# Changing a nanobody against an Acinetobacter hydrolase

The surface this nanobody covers on ADP-ribosyl-(dinitrogen reductase) hydrolase from Acinetobacter spans a helix bearing two phenylalanines, hydrophobic strand residues and several loops rich in charged side chains.

Target sequence: MDVEEPALKFVFSPKISTKLADENHNVSEQEVREAFFNSDGRSLIDPREKHKTNPPTLWFVSETNKGRILKVCYVFDGEHTVYVKTAYEATDNIIRIFEKYSN

Starting nanobody (VHH) sequence: QVQLVESGGGVVQAGGSLRLSCAASGSISNAFTLAWYRQAPGNVRRLVAAIIVRADAINYEDSVRGRFTISRDNAENTVSLQMNSLKPEDTAIYYCNVLFLRRGQLSSYESWGQGTQVTVSS

Structure prediction before any mutation:
Amino acid sequence: MDVEEPALKFVFSPKISTKLADENHNVSEQEVREAFFNSDGRSLIDPREKHKTNPPTLWFVSETNKGRILKVCYVFDGEHTVYVKTAYEATDNIIRIFEKYSN
Amino acid sequence: QVQLVESGGGVVQAGGSLRLSCAASGSISNAFTLAWYRQAPGNVRRLVAAIIVRADAINYEDSVRGRFTISRDNAENTVSLQMNSLKPEDTAIYYCNVLFLRRGQLSSYESWGQGTQVTVSS
């Protein structure tokens, strides 16, 4: 165990937990945490949400500890809480978009 | 661990302006968030404004939106809070905060400044 208590908290609502576990996603909560912390921190804003909601929905592409490449969508409260909205394996197209725009 | 030092607090009349500054001892360009919090007497510390650094997204508490502006300067390793149209309700100790992620460790950490007092008289 590497650390003092983590400052960030991840929230998976019951509906999101069920969705992530289904056959179409098959992503565990641990895999989402791994992808999040393995990321270099780059995230993109959903352009449809730019000024419609606060906080905006964000997404990124990253890999799990075992190398599985995920797209993760989340809302961050600006303090310490990440609300996970979805996660699934990233397609090649999603990876290219992410790398092009996350600079 | 990054050290944070706030400055710019003071006493100002209602309707006035102040600019808070937070100097970091190291780079903040890789932070996850840069934030200002405040704590009024007898209350819990509450978020005022945060920059989600790598998304260039900014989140404000509703009561300060349109009056306060958070900004950063990566070259100077500073975070600032411009406070306009100040009200007595803005009286508080203001704290600078930086949150970092540790890649591959499933961990995060944050640093806090010592705080700077802002007092808005009516």

All structures and outcomes here are computed, and none has been confirmed by experiment. Numbering is sequential along each chain and follows no antibody scheme. Every change is in the binder, and each mutant is made from and compared with the reference, the best design so far.

## Mutant 1: A50S

Problem. Ala50 in the binder's CDR2 loop rests against target Gly78. What is the predicted binding outcome of A50S?

Solution. An improvement, so this mutant becomes the reference. Ser50 keeps the contact and hydrogen-bonds to the glycine's backbone, which probably suits a small hydroxyl group. Elsewhere, binder Arg54 gains a salt bridge with target Asp40.

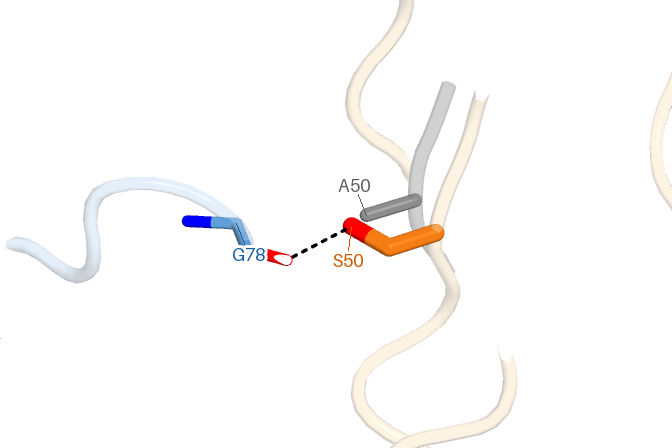
A50S beside target Gly78, with the old side chain gray, the new one orange and the target blue. Only one of the repeated predictions is pictured each time, with dashes for its possible hydrogen bonds; the description keeps to bonds found in a majority of the models.

## Mutant 2: T33V and S107I

Problem. Thr33 in CDR1 lies against target Phe76, while Ser107 in CDR3 grazes target Phe37. Is the T33V/S107I mutant predicted to bind worse than the reference?

Solution. Yes, it is worse, and the reference stays. Both new side chains keep the same partners, so the contacts do not explain the decline.

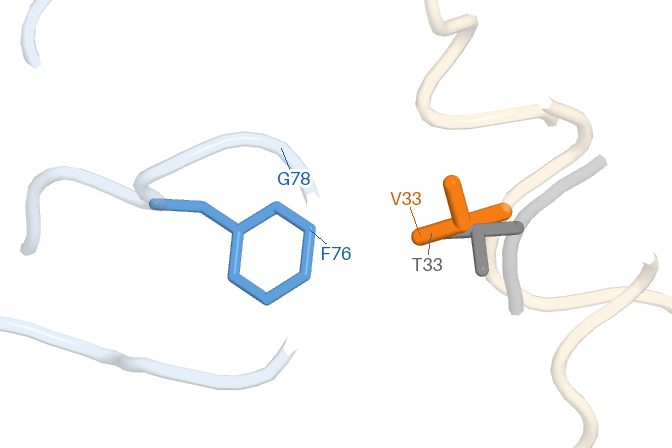
T33V with target Phe76 and Gly78.

## Mutant 3: A57V and L99R

Problem. Ala57 in CDR2 touches target Leu58, and Leu99 in CDR3 touches target Leu8. Should A57V and L99R go into affinity maturation?

Solution. Yes; the pair seems to boost predicted binding and joins the reference. Val57 meets target Ile45 and Pro56, plausibly a good hydrophobic fit, while Arg99 stays against target Leu8. Binder Tyr37 gains a hydrogen bond to target Glu79, and target Asp40 now touches binder Leu101 and forms a salt bridge with binder Arg103. Neither change can take sole credit.

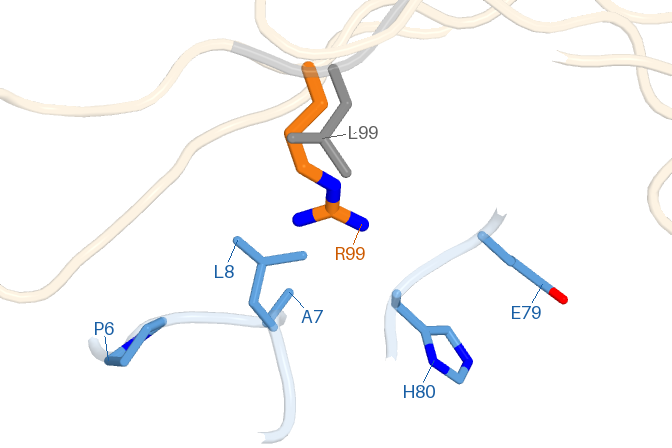
L99R with target Ala7, Leu8, Glu79 and His80.

## Mutant 4: R99F and S108F

Problem. In CDR3, Arg99 rests on target Leu8, and Ser108 skims target Ala7, Leu8 and Phe37. Compared with the reference, does R99F/S108F improve predicted binding?

Solution. No, it declines sharply, and the pair is dropped. Phe99 contacts target Leu8 and His80, and Phe108 target Ala7 and Leu8, but binder Phe32 loses touch with that leucine. Two added rings may crowd this loop.

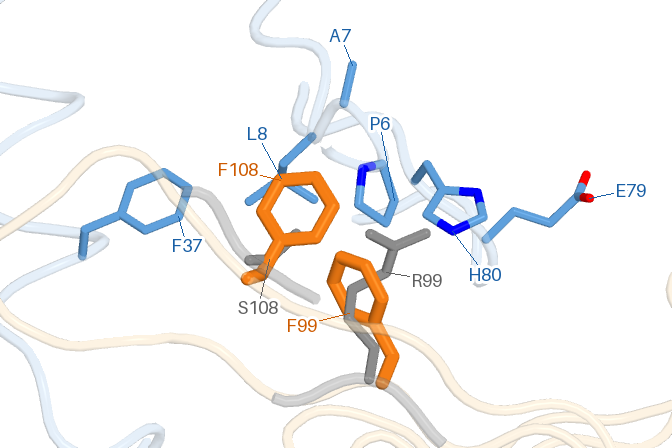
R99F and S108F with target Ala7, Leu8, Phe37 and His80.

## Mutant 5: R54L and Y109R

Problem. Arg54 in CDR2 lies against target Arg42, despite their like charges, and hydrogen-bonds to the backbone of target Asn103. Tyr109 in CDR3 has no consistent partner. What is the binding outcome of R54L with Y109R?

Solution. A large predicted reduction, so the reference stands. The mutant cannot be placed reliably on the target, leaving the cause unresolved.

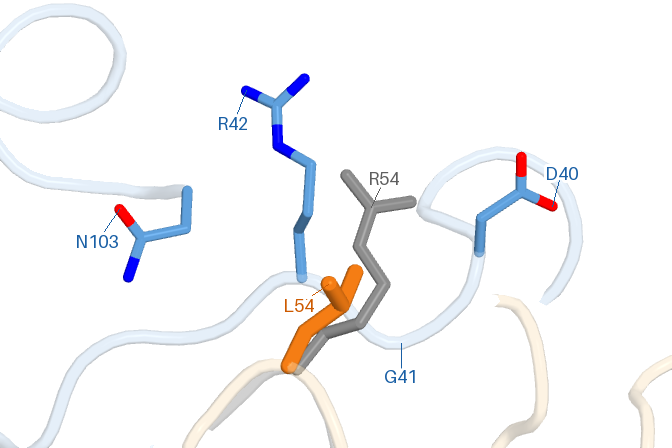
R54L laid onto the reference pose, with target Asp40, Arg42 and Asn103.

## Mutant 6: R54N

Problem. Binder Arg54, which contacts target Arg42 and Asn103, now changes alone. Is R54N expected to bind worse than the reference?

Solution. Yes, far worse, and it is discarded. Asn54 still touches target Arg42 but lacks the hydrogen bond to target Asn103. Arginine's reach or charge apparently outweighs any repulsion from its positive neighbour.

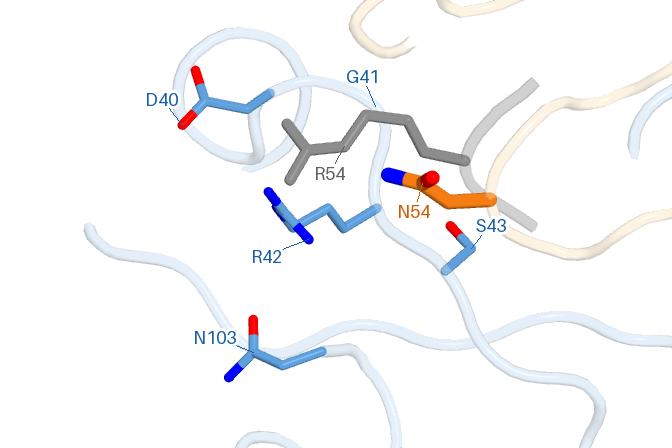
R54N with target Asp40, Arg42, Ser43 and Asn103.

## Mutant 7: T33N and S50W

Problem. Binder Thr33 touches target Phe76, and binder Ser50 hydrogen-bonds to the backbone of target Gly78. Do T33N and S50W belong in affinity maturation?

Solution. They are optional; predicted binding seems unaffected, and the reference is kept. Trp50 spreads over target Pro55, Asp77 and Gly78, while Asn33 keeps its partner and takes over the backbone bond. Losses elsewhere, including the bond from binder Tyr37 to target Glu79, may offset the added packing.

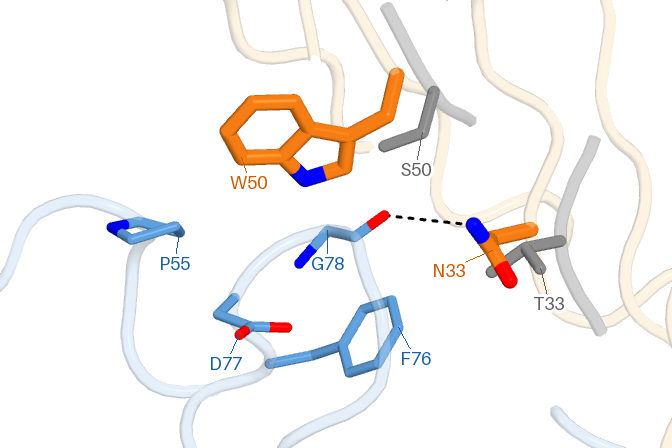
S50W and T33N with target Pro55, Phe76, Asp77 and Gly78.

## Mutant 8: A55R

Problem. Ala55 in CDR2 sits against target Ser43. Does A55R improve on the reference's modelled binding?

Solution. No, it falls steeply, and the change is rejected. No dependable pose emerges, though one possibility is that arginine is too long for this site.

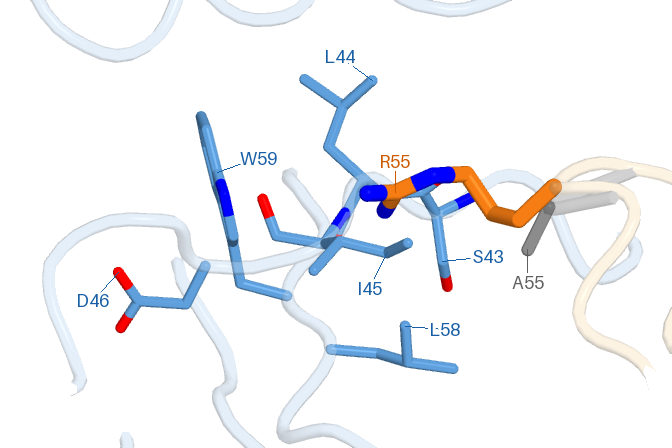
A55R laid onto the reference pose, with target Ser43, Leu44, Ile45 and Leu58.

## Mutant 9: R102I

Problem. Arg102 in CDR3 only brushes target Phe37. What does R102I do to predicted binding?

Solution. There is no meaningful shift, and the reference stays. Ile102 makes equally faint contact, suggesting that this side chain contributes little.

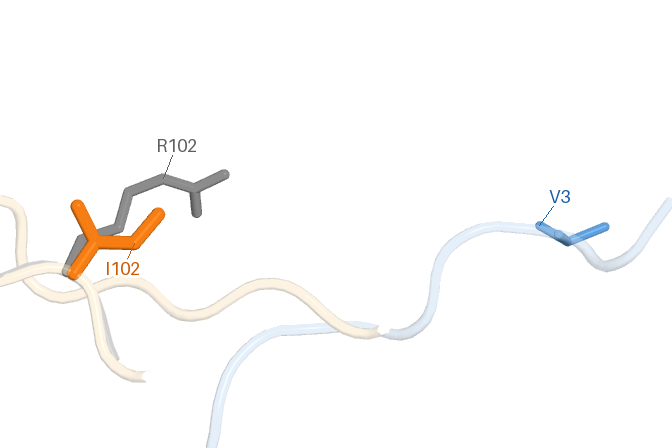
R102I with target Val3.

## Mutant 10: R103K

Problem. Arg103 in CDR3 lies against target Asn38 and Asp40, hydrogen-bonding to the former's backbone and forming a salt bridge with the latter. Is R103K predicted to bind worse than the reference?

Solution. No, it is about equivalent, and arginine stays. Lys103 only grazes the target, but binder Arg54 picks up a salt bridge with target Asp40, which may compensate.

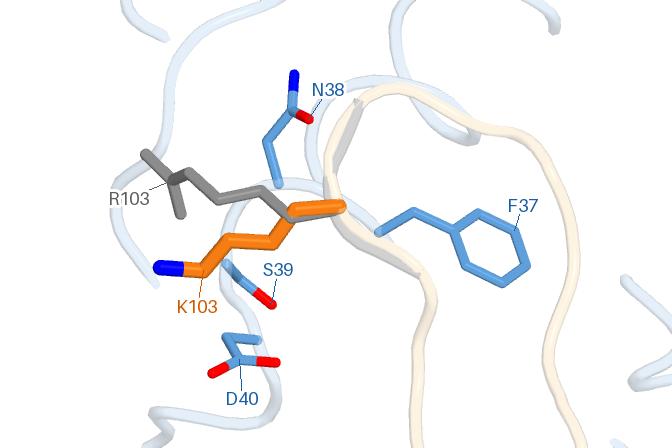
R103K with target Phe37, Asn38 and Asp40.

## Mutant 11: R99L and S107V

Problem. Binder Arg99 contacts target Leu8, and binder Ser107 skims target Phe37. Should R99L and S107V go into affinity maturation?

Solution. No; they seem to undermine predicted binding and are left out. Leu99 touches target Ala7, and Val107 remains peripheral. The contacts with target Glu79 and Asp40 gained in mutant 3 disappear. This suggests that Arg99 supports them, although S107V may share the blame.

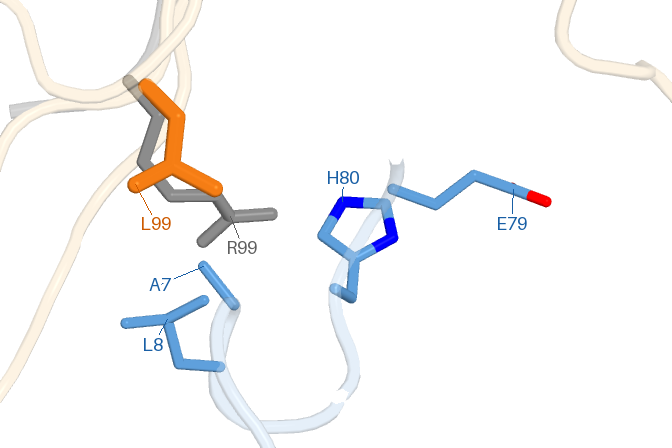
R99L with target Ala7, Leu8, Glu79 and His80.

## Mutant 12: L101N and S107L

Problem. In CDR3, Leu101 nestles against target Phe36, Phe37 and Asp40, while Ser107 hardly reaches target Phe37. Compared with the reference, is L101N/S107L expected to bind better?

Solution. No, it fares far worse and is dropped. Its placement on the target is uncertain. A polar asparagine probably suits the two aromatic rings poorly, but that change is not tested alone.

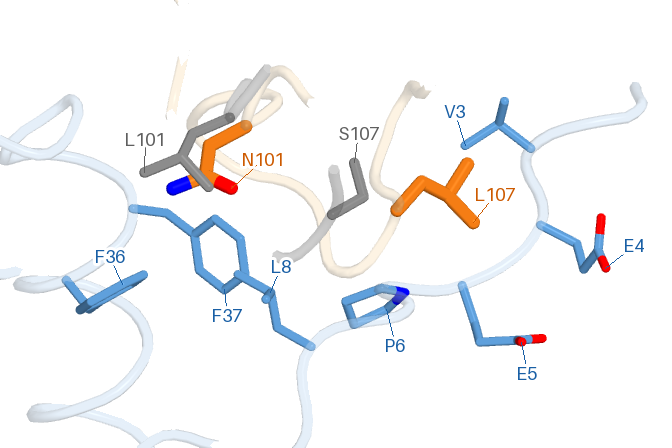
L101N and S107L laid onto the reference pose, with target Leu8, Phe36 and Phe37.

## Mutant 13: Y109F

Problem. Binder Tyr109 makes no lasting target contact. What is the computed binding outcome of Y109F?

Solution. No appreciable shift, so the reference holds. Phe109 also lacks a steady partner, and the hydroxyl appears dispensable.

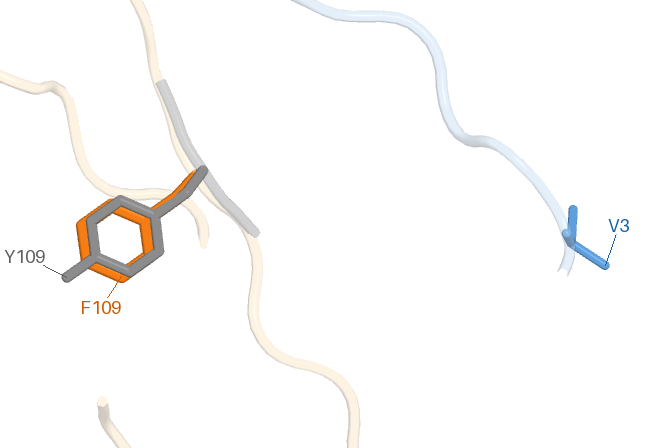
Y109F with target Val3.

## Mutant 14: L106I and S107G

Problem. In CDR3, Leu106 lies along the target helix at Arg33, Glu34 and Phe37, and Ser107 brushes that phenylalanine. Is L106I/S107G predicted to bind worse than the reference?

Solution. Yes, much worse, and neither change is kept. Ile106 misses target Glu34, Gly107 stays marginal, and binder Gly104 loses its backbone hydrogen bond to target Asn38. Isoleucine's different branching, glycine's flexibility or both may unsettle the loop.

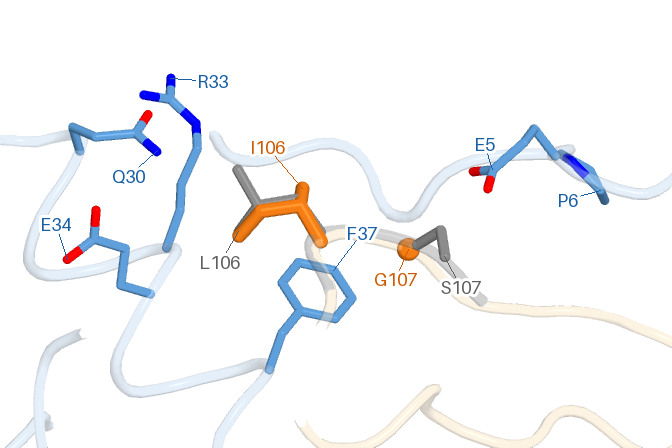
L106I and S107G with target Arg33, Glu34 and Phe37.

## Mutant 15: I52V and A55P

Problem. In CDR2, Ile52 touches target Phe76 and Ala55 touches target Ser43. Should affinity maturation include I52V and A55P?

Solution. Yes; they seem to strengthen predicted binding, giving a new reference. Val52 keeps target Phe76, while Pro55 fits against target Ser43, Leu44, Ile45 and Leu58. The backbones of binder Arg54 and target Ser43 form a hydrogen bond, though binder Arg103 loses its salt bridge. Proline may fill a hydrophobic patch and stiffen the loop, but its effect cannot be separated from valine's.

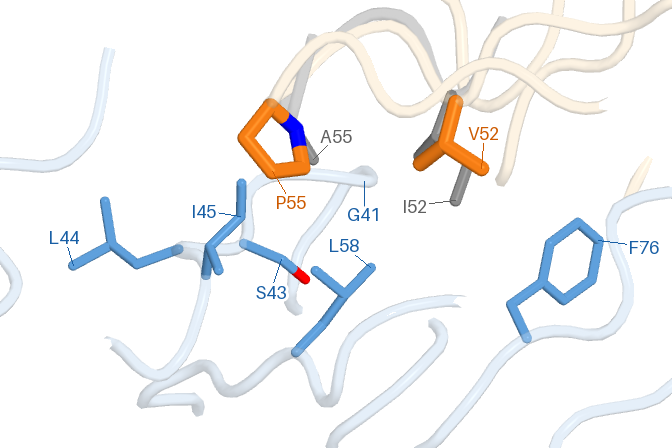
A55P and I52V with target Ser43, Leu44, Ile45, Leu58 and Phe76.

## Mutant 16: R103K

Problem. Binder Arg103 still touches target Asn38 and Asp40 and bonds to the asparagine's backbone. Does R103K improve predicted binding over this reference?

Solution. No, it is on a par, and arginine remains. Lys103 keeps only the packing against target Asn38, so the hydrogen bond seems to matter little.

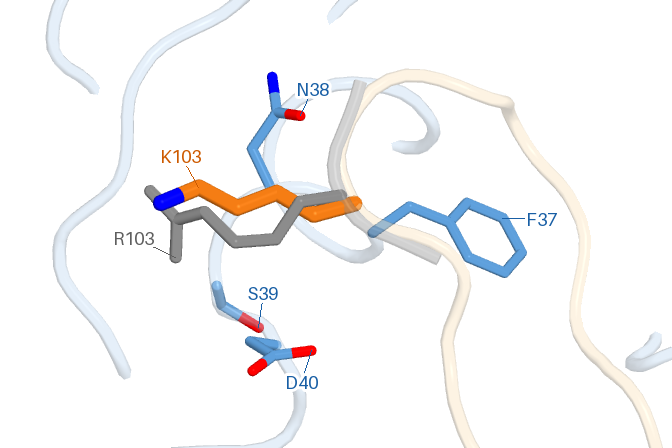
R103K with target Asn38, Ser39 and Asp40.

## Mutant 17: F32M and R54S

Problem. Phe32 in CDR1 sits among target Leu8, Phe36 and Phe76. Binder Arg54 touches target Arg42 and hydrogen-bonds to the backbones of target Asp40 and Ser43. What is the binding outcome of F32M with R54S?

Solution. A large predicted reduction, so the reference is retained. Met32 keeps the same partners. Ser54 bonds to target Arg42 and Ser43 but no longer to Asp40, and binder Pro55, Val57 and Leu101 each lose some packing. Losing arginine is a plausible cause, as in mutant 6, though the missing aromatic ring may also count.

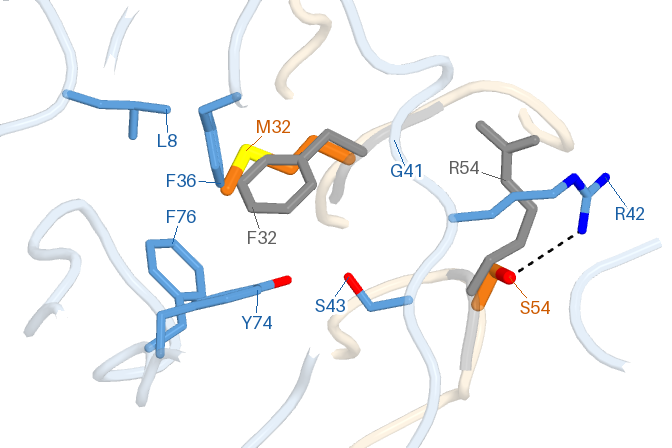
R54S and F32M with target Leu8, Phe36, Arg42, Ser43 and Phe76.

## The resulting design

The best design is mutant 15, which carries A50S, I52V, A55P, A57V and L99R. It is predicted to bind far better than the starting nanobody, and its interface is modelled with confidence.

Final sequence: QVQLVESGGGVVQAGGSLRLSCAASGSISNAFTLAWYRQAPGNVRRLVASIVVRPDVINYEDSVRGRFTISRDNAENTVSLQMNSLKPEDTAIYYCNVRFLRRGQLSSYESWGQGTQVTVSS

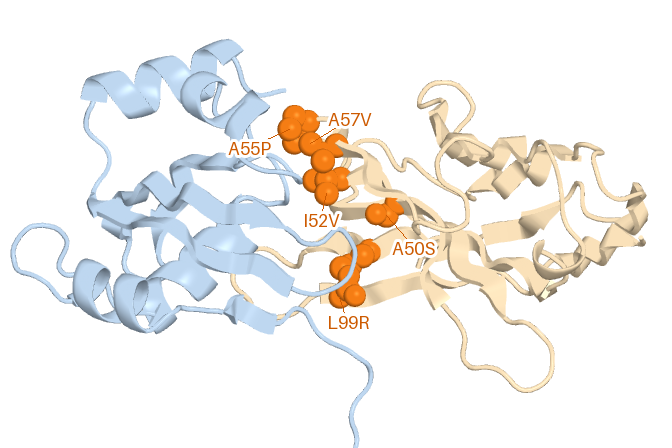
The whole final complex, with the target pale blue, the binder pale orange and side chains that differ from the start as orange spheres.

## What this target wants from a binder

The predictions favor hydrophobic cover for the target's phenylalanines: binder Phe32 and Val52 against target Phe76, and binder leucines 101 and 106 against the helix bearing target Phe36 and Phe37. In CDR2, they favor serine at 50 to bond with the backbone of target Gly78, and compact nonpolar residues, Pro55 and Val57, beside target Ile45, although each of those two arrives with another change. They also favor arginine at binder position 54, beside target Asp40 to Ser43, and less certainly at 99, beside target Leu8.

Binder positions 102, 103 and 109 tolerate isoleucine, lysine and phenylalanine respectively, without predicted gain. The predictions argue against shortening binder Arg54, putting arginine at 55, or placing phenylalanines at both 99 and 108. They also counsel leaving binder Leu101, Leu106 and Ser107 alone: every mutant that alters one of them fares worse, though always with a second change present.